Side chain substitutions in a minibinder against a DUF4160 protein

The target was a DUF4160 domain-containing protein from Rhodospirillales.

Target sequence: MPTIEDFGSFKIYMYFGDHNPPHIHVIGADFAAKIRLLDAEVFAGKLPGKIGKQACAYVVTHKDRLMAIWQDYNG

Starting minibinder sequence: DVFTEKQLKEVERKVKKLFKKYGVKPSDVFFVDDGNELSVYVFDKKGNHVAFEVKKERIDGKDVLIIIMNVFGIDLDLAEEVREILEKILQ

Co-folded model of the target and the binder:
Amino acid sequence: MPTIEDFGSFKIYMYFGDHNPPHIHVIGADFAAKIRLLDAEVFAGKLPGKIGKQACAYVVTHKDRLMAIWQDYNG
Amino acid sequence: DVFTEKQLKEVERKVKKLFKKYGVKPSDVFFVDDGNELSVYVFDKKGNHVAFEVKKERIDGKDVLIIIMNVFGIDLDLAEEVREILEKILQ
């Protein structure tokens, strides 16, 4: 299932057929960005400041689970 | 960048024209280029979307356009029309 988490104002997705390095997509009403799982860095796109902090913290907290999902989807 | 700014503007123009044709607001296309592929996110007015992961690969001496579509509740006919626009412009 591509939707990983729903925070209301934004959602976190992981897609099939995506390229390495392992990453998630953070998508809201008027923004989209990619966050790398290994270091929780936004490496493409832009996020509002509070949303960026929340999304990166989510990646830090859930890194092992997100990596497992990545391997299942894109391994 | 694998795709030019001119190509991306033309995609945006055609996709927004397509949404206008279907009676939706035209502000719902985003591009994210990460240096390896282009992500194209297209939203309907309900907040559903389709995401396209678009890249060129060199296969047997030819550039091949690869488009992978992830659909989240958006009308499949609309998603297919967007895919056709991408295929035509991003050659």
């Amino acid at each position: 299932m591509p939707t990983i988490e729903d925070f209301g104002s934004f959602k976190i997705y992981m897609y099939f057929g995506d390229h390495n390095p392992p990453h998630i997509h953070v998508i809201g009403a008027d923004f989209a960005a990619k966050i790398r799982l290994l270091d929780a860095e936004v490496f493409a796109g832009k996020l509002p400041g509070k949303i960026g902090k929340q999304a990166c913290a989510y990646v830090v907290t859930h890194k092992d689970r997100l990596m497992a999902i990545w391997q299942d989807y894109n391994g | 960048d694998v795709f030019t700014e001119k190509q991306l503007k033309e995609v945006e123009r055609k996709v927004k024209k397509l949404f206008k044709k279907y009676g939706v607001k035209p502000s719902d296309v985003f591009f994210v280029d990460d240096g390896n592929e282009l992500s194209v996110y297209v939203f309907d007015k309900k907040g559903n979307h389709v995401a396209f992961e678009v890249k060129k690969e060199r296969i047997d001496g030819k550039d091949v356009l690869i488009i992978i579509m992830n659909v989240f509740g958006i009308d499949l006919d609309l998603a297919e029309e967007v895919r056709e626009i991408l295929e035509k412009i991003l050659q």

All structures and binding outcomes described here were computed predictions, and none was measured in an experiment.

The first design carried D28K, in the binder's first strand, and the substitution was predicted to stabilize the complex. Asp28 had made no consistent contact with the target, whereas Lys28 lay against Ala29 in a target loop. The longer side chain probably helped by reaching that loop, and reversing the charge may have suited a region that includes target Asp30. This variant became the working design.

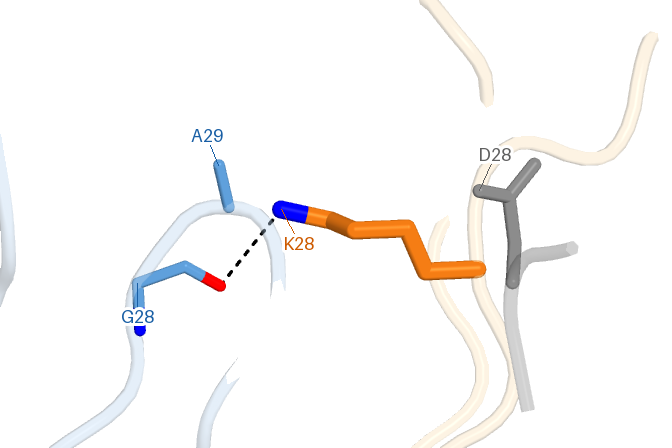
D28K beside target Gly28 and Ala29, with the old side chain in gray, the new one in orange and target residues in blue. Here and below, any dashes link polar atoms that lie close in one sampled model; a bond that most other predictions lack is treated as absent in the text.

N70M, in the fourth strand, was predicted to destabilize the complex greatly. Binder Asn70 had touched target Tyr15 and Phe16 and formed a hydrogen bond to the Phe16 backbone. Methionine kept only the Tyr15 contact. It has no amide to pair with a backbone group, which likely explained the cost, and Asn70 stayed.

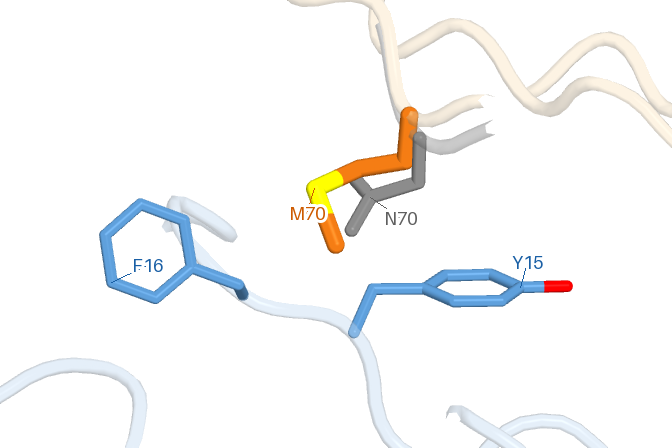
N70M with target Tyr15 and Phe16.

With D34M, in the first strand, the predicted complex was less stable. Binder Asp34 had formed a salt bridge with target Lys34 and rested against target Phe43. Methionine touched both Phe43 and Ala44 on the target, but the added nonpolar contact apparently did not repay the lost charge pair.

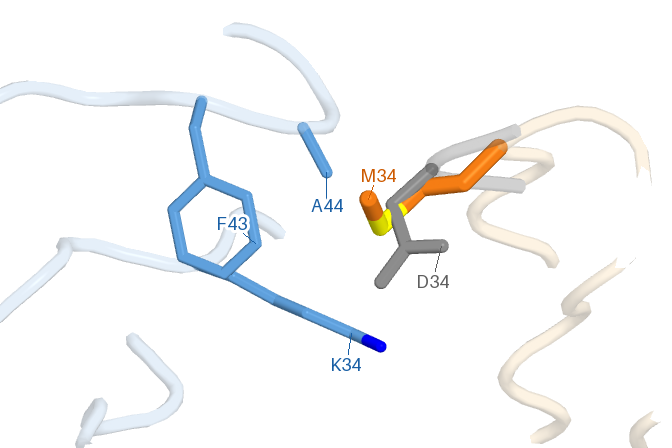
D34M with target Lys34, Phe43 and Ala44.

D34L, at the same position, was predicted to destabilize the complex severely. Leucine made the same contacts as methionine and likewise gave up the salt bridge. The contacts did not explain the larger penalty, though a branched side chain may have been harder to accommodate. The working design kept Asp34.

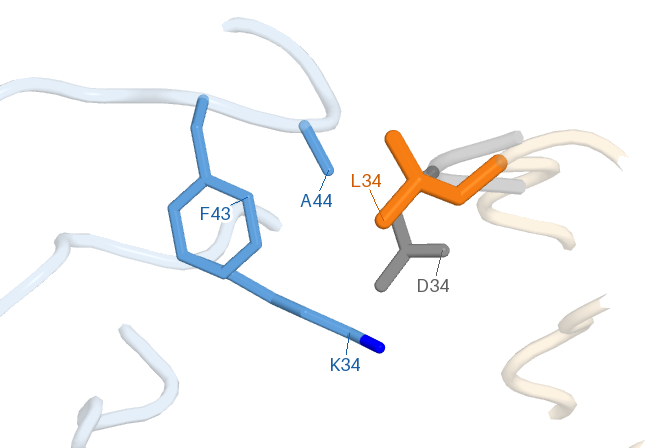
D34L with target Lys34, Phe43 and Ala44.

The next design introduced F72H in the fourth strand, which lowered the predicted stability of the complex. Binder Phe72 had lain against target Pro2 and Tyr15, while histidine reached only Pro2. Binder Phe30 also lost its contact with target Ile27. A smaller, more polar ring seemed a poorer cover for this patch, and it was not kept.

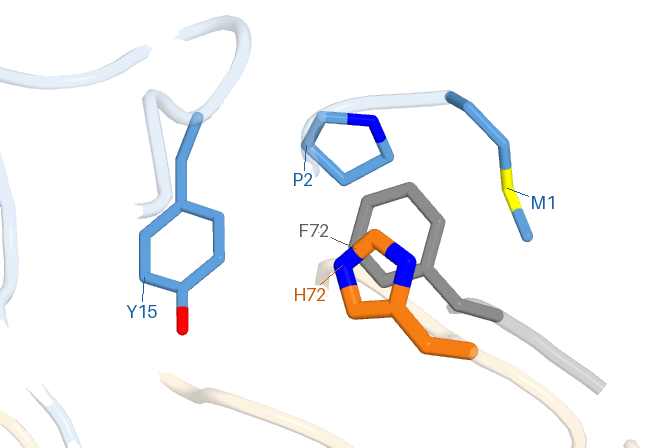
F72H with target Met1, Pro2 and Tyr15.

F30Y, in the first strand, left predicted stability about the same. Binder Phe30 had spread over target Ile27, Ala29, Asp30, Phe31 and Ala32. Tyrosine kept all but Asp30 and added hydrogen bonds to the backbone of target Gly28 and Ala29. Such bonds replace bonds to water, which may be why they brought no net gain. Phe30 remained in the working design.

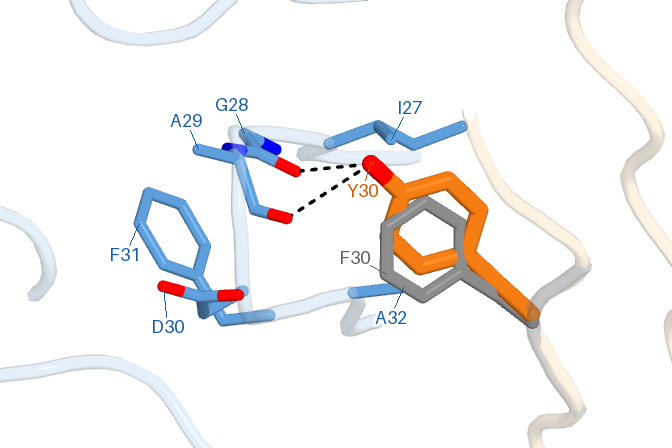
F30Y along the target stretch from Ile27 to Ala32.

In the third strand, E53Y was predicted to destabilize the complex. Binder Glu53 had sat against the like-charged target Asp18 while forming a salt bridge with target Lys34. Tyrosine removed both charge interactions and touched target Tyr15, Asp18 and His25, and binder Ile68 lost contact with target Gly17. The bulky ring may have disturbed the fit of this loop, and the substitution was dropped.

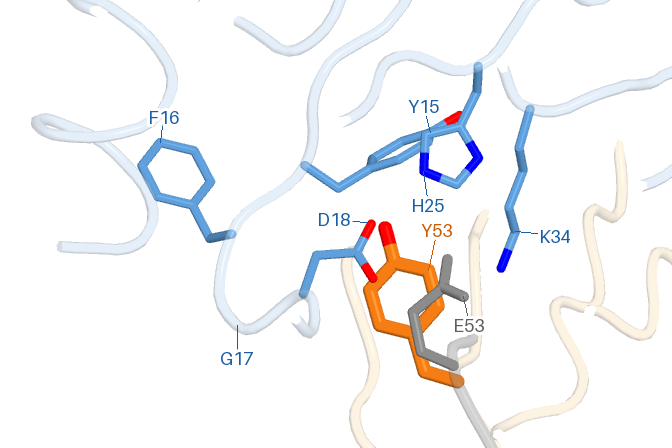
E53Y with target Tyr15 through Asp18, His25 and Lys34.

F30S made no appreciable difference to the predicted stability of the complex. Serine held none of the phenylalanine's contacts with the target stretch from Ile27 to Ala32. The contacts alone did not account for this tolerance, which suggested that the ring had contributed little overall despite its many neighbors. The working design was unchanged.

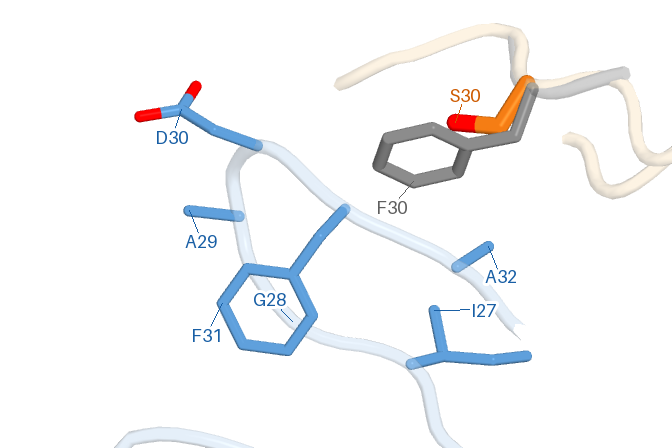
F30S along target residues Ile27 to Ala32.

A large predicted destabilization followed N70D. Aspartate has nearly the shape of asparagine, yet it kept only the contact with target Tyr15 and lost the hydrogen bond to the Phe16 backbone. It cannot donate a hydrogen bond as the amide can, and it adds a charge. Together with the methionine result, this pointed to a need for the amide of Asn70, which was retained.

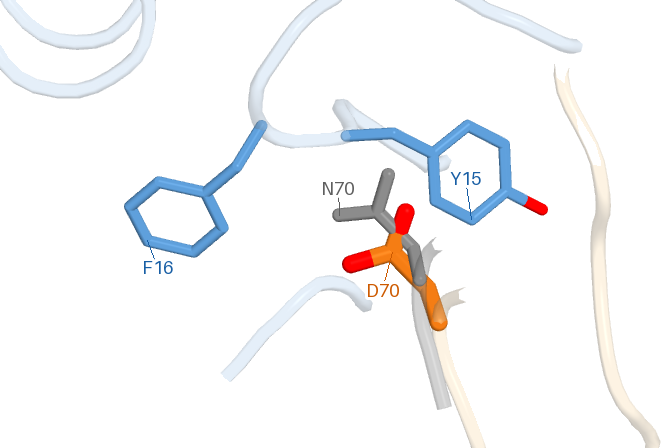
N70D with target Tyr15 and Phe16.

K28Y was predicted to destabilize the complex. Where binder Lys28 had rested on target Ala29, tyrosine only grazed it, and binder Phe30 lost contact with target Phe31. A large, rigid ring probably fitted this loop less well than the flexible lysine, which stayed.

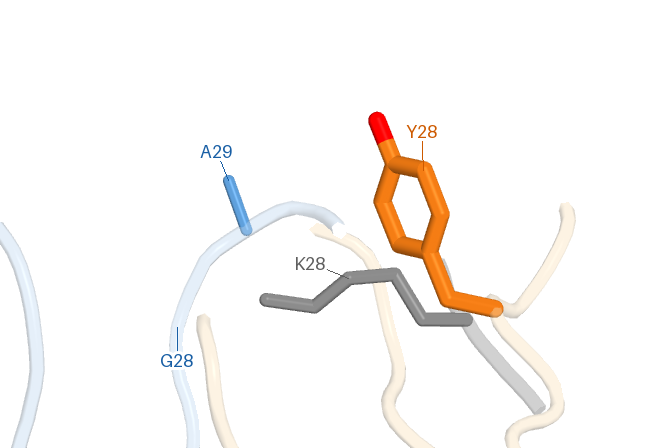
K28Y with target Gly28 and Ala29.

F30L was predicted to stabilize the complex. Leucine touched only target Asp30 and Ala32, giving up the ring's contacts with Ile27, Ala29 and Phe31, so the extent of contact did not explain the gain. A medium aliphatic side chain may have fitted more comfortably than either aromatic ring while offering nonpolar surface that serine lacked. Leu30 joined Lys28 in the working design.

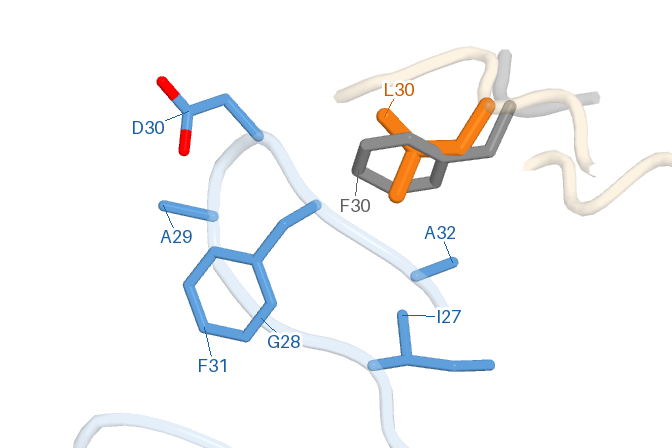
F30L beside target Ile27 through Ala32, including Asp30.

The design with F72N gave a less stable predicted complex. Like histidine before it, asparagine stayed against target Pro2 but lost Tyr15. Both results suggested that spanning these two target residues took a large nonpolar side chain, and Phe72 was kept.

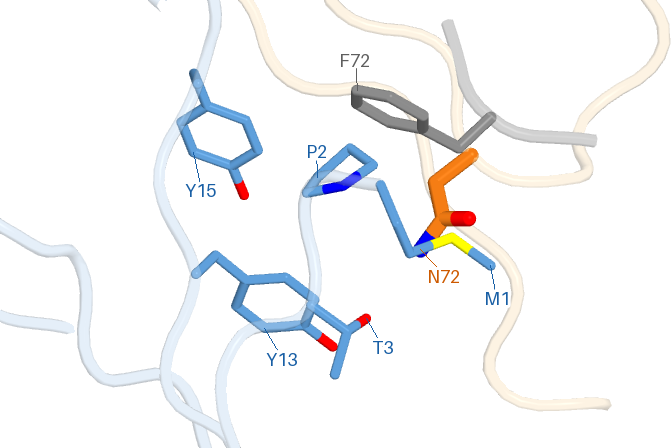
F72N with target Met1, Pro2, Thr3, Tyr13 and Tyr15.

Y41M, in the second strand, was predicted to destabilize the complex sharply. Binder Tyr41 had nestled among target Tyr15, His25, Ile27 and Ala32, with a hydrogen bond to His25. Methionine retained only Ile27. A flexible nonpolar chain apparently could not stand in for the broad ring and its hydroxyl, so the tyrosine remained.

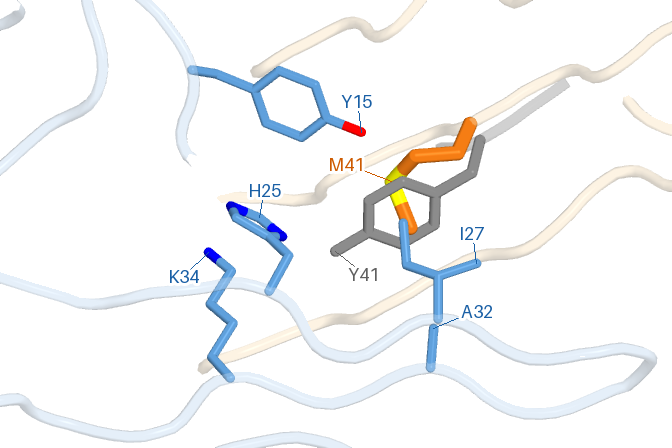
Y41M with target Tyr15, His25, Ile27, Ala32 and Lys34.

With E53L, the complex was predicted to become more stable. Binder Glu53 had again been close to target Asp18 and paired with target Lys34. Leucine gave up that salt bridge and lay against Asp18 without repelling it. Elsewhere, binder Asp34 regained contact with target Phe43, and binder Phe43 lost contact with target Tyr13. Since tyrosine had also removed the charge and fared worse, the benefit probably depended on leucine's more modest size as well. Leu53 was carried forward.

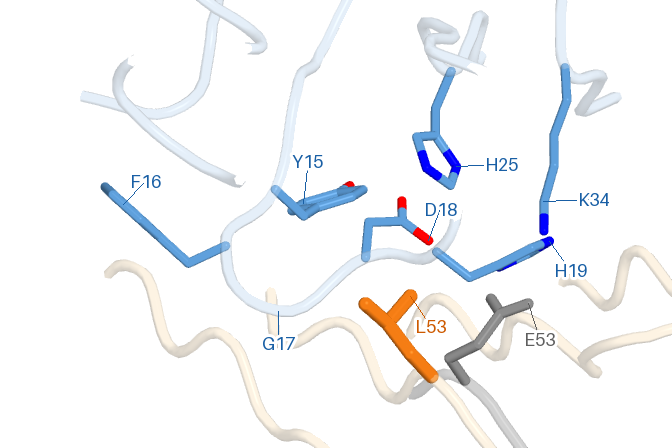
E53L with the target loop from Tyr15 to His19, plus His25 and Lys34.

D33V, in the first strand, was predicted to stabilize the complex. Old and new side chains alike only brushed target Ala44, and the changes lay elsewhere. Binder Asp34 gained contact with that alanine, binder Glu37 was no longer near the like-charged target Asp18, and hydrogen bonds were lost from binder Glu37 to target His19 and from binder Ser39 to target Lys34. These mixed changes gave no clear explanation, although valine favors strand conformations and may have helped to settle the binder's sheet. Val33 entered the working design.

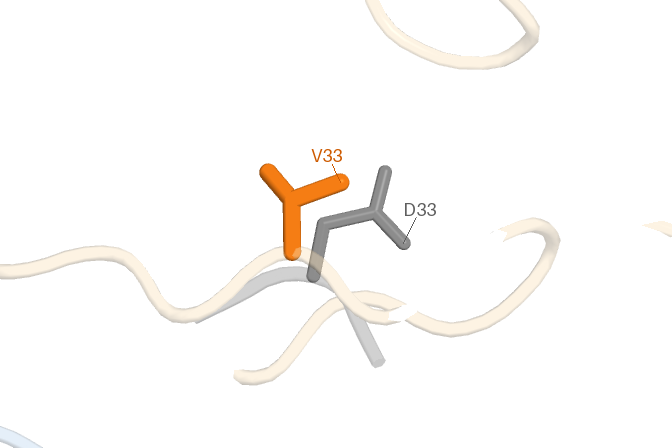
D33V on the binder, with no target residue near enough to be drawn.

Y41R brought a large drop in predicted stability. Arginine preserved a hydrogen bond to target His25 and the contact with Ile27, but lost the tyrosine's packing against Tyr15, His25 and Ala32. The hydrogen bond alone therefore seemed insufficient, and both replacements at this position pointed to the value of the aromatic ring. Tyr41 stayed.

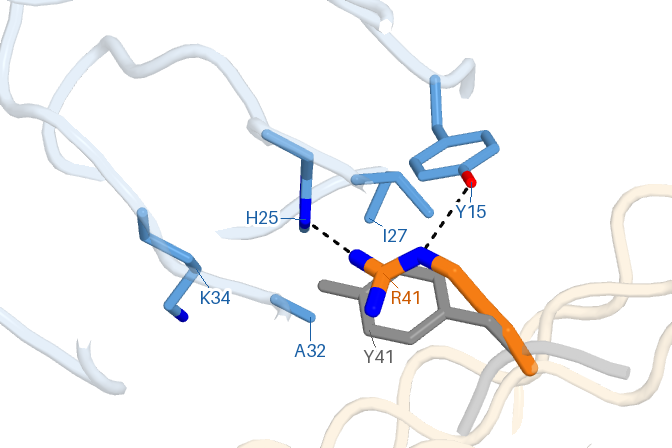
Y41R with target Tyr15, His25, Ile27, Ala32 and Lys34.

K28H was predicted to leave the complex about as stable as before. In the working design, Lys28 now made a hydrogen bond to the backbone of target Gly28 as well as touching Ala29. Histidine kept just the Ala29 contact, suggesting that the hydrogen bond mattered little. It was not adopted.

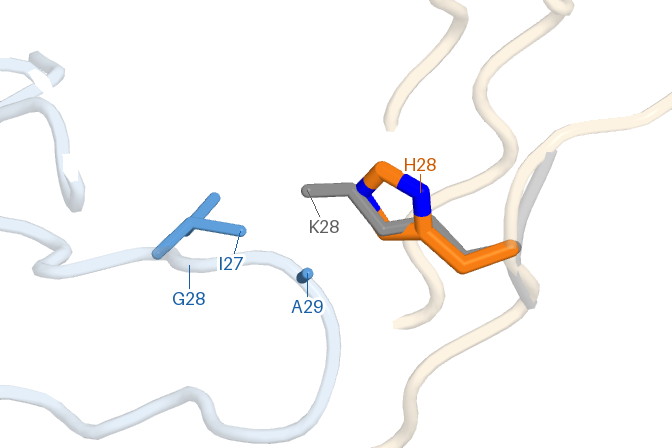
K28H with target Ile27, Gly28 and Ala29.

K28R was essentially neutral in the prediction. Arginine reproduced both the lysine's hydrogen bond to the target Gly28 backbone and its contact with Ala29, as might be expected of another long, positive side chain. Lys28 was retained.

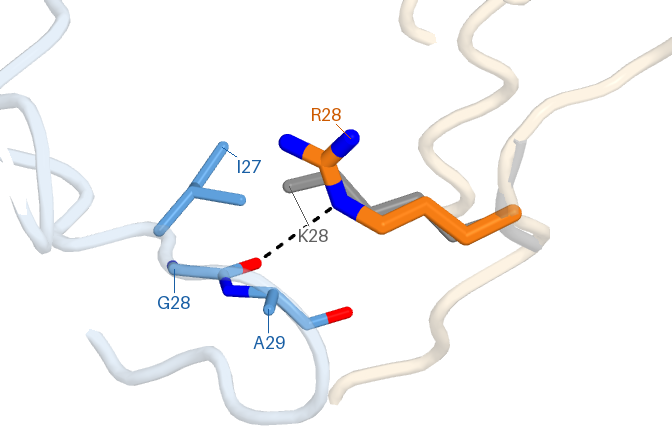
K28R with target Ile27, Gly28 and Ala29.

The best design overall combined D28K, F30L, D33V and E53L. It was predicted to form a far more stable complex than the starting design, and its interface was modelled with confidence.

Final minibinder sequence: DVFTEKQLKEVERKVKKLFKKYGVKPSKVLFVVDGNELSVYVFDKKGNHVAFLVKKERIDGKDVLIIIMNVFGIDLDLAEEVREILEKILQ

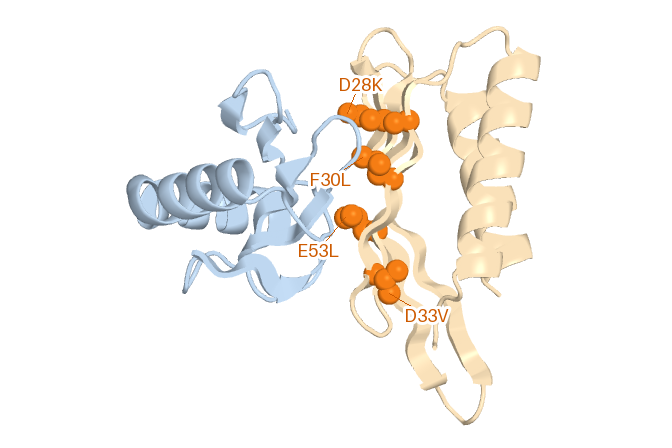
The whole final complex, with the target in pale blue, the binder in pale orange and the side chains that differ from the start as orange spheres.

Against this target, the predictions favored a binder sheet that gathered around target Tyr15 and covered the nearby His25, Ile27 and Ala32. Among the positions varied, the interface depended heavily on binder Tyr41, with its ring and its hydrogen bond to target His25, and on binder Asn70, whose amide met the target Phe16 backbone. Phenylalanine was preferred at binder position 72, where it spanned target Pro2 and Tyr15. Binder Val32, Glu37, Phe43, His49, Ala51, Lys55 and Ile68 also touched the target in the final model, but their preferences went untested.

Around these anchors, the predictions favored leucine at binder positions 30 and 53, valine at 33, and a side chain at 28 able to rest on target Ala29, with lysine, arginine and histidine serving about equally. Aspartate did better than methionine or leucine at binder position 34, although in the final model target Lys34 paired with binder Glu37 instead. The choices to avoid were giving up the ring at 41 or the amide at 70, smaller polar residues at 72, nonpolar residues at 34, and tyrosine at 28 or 53.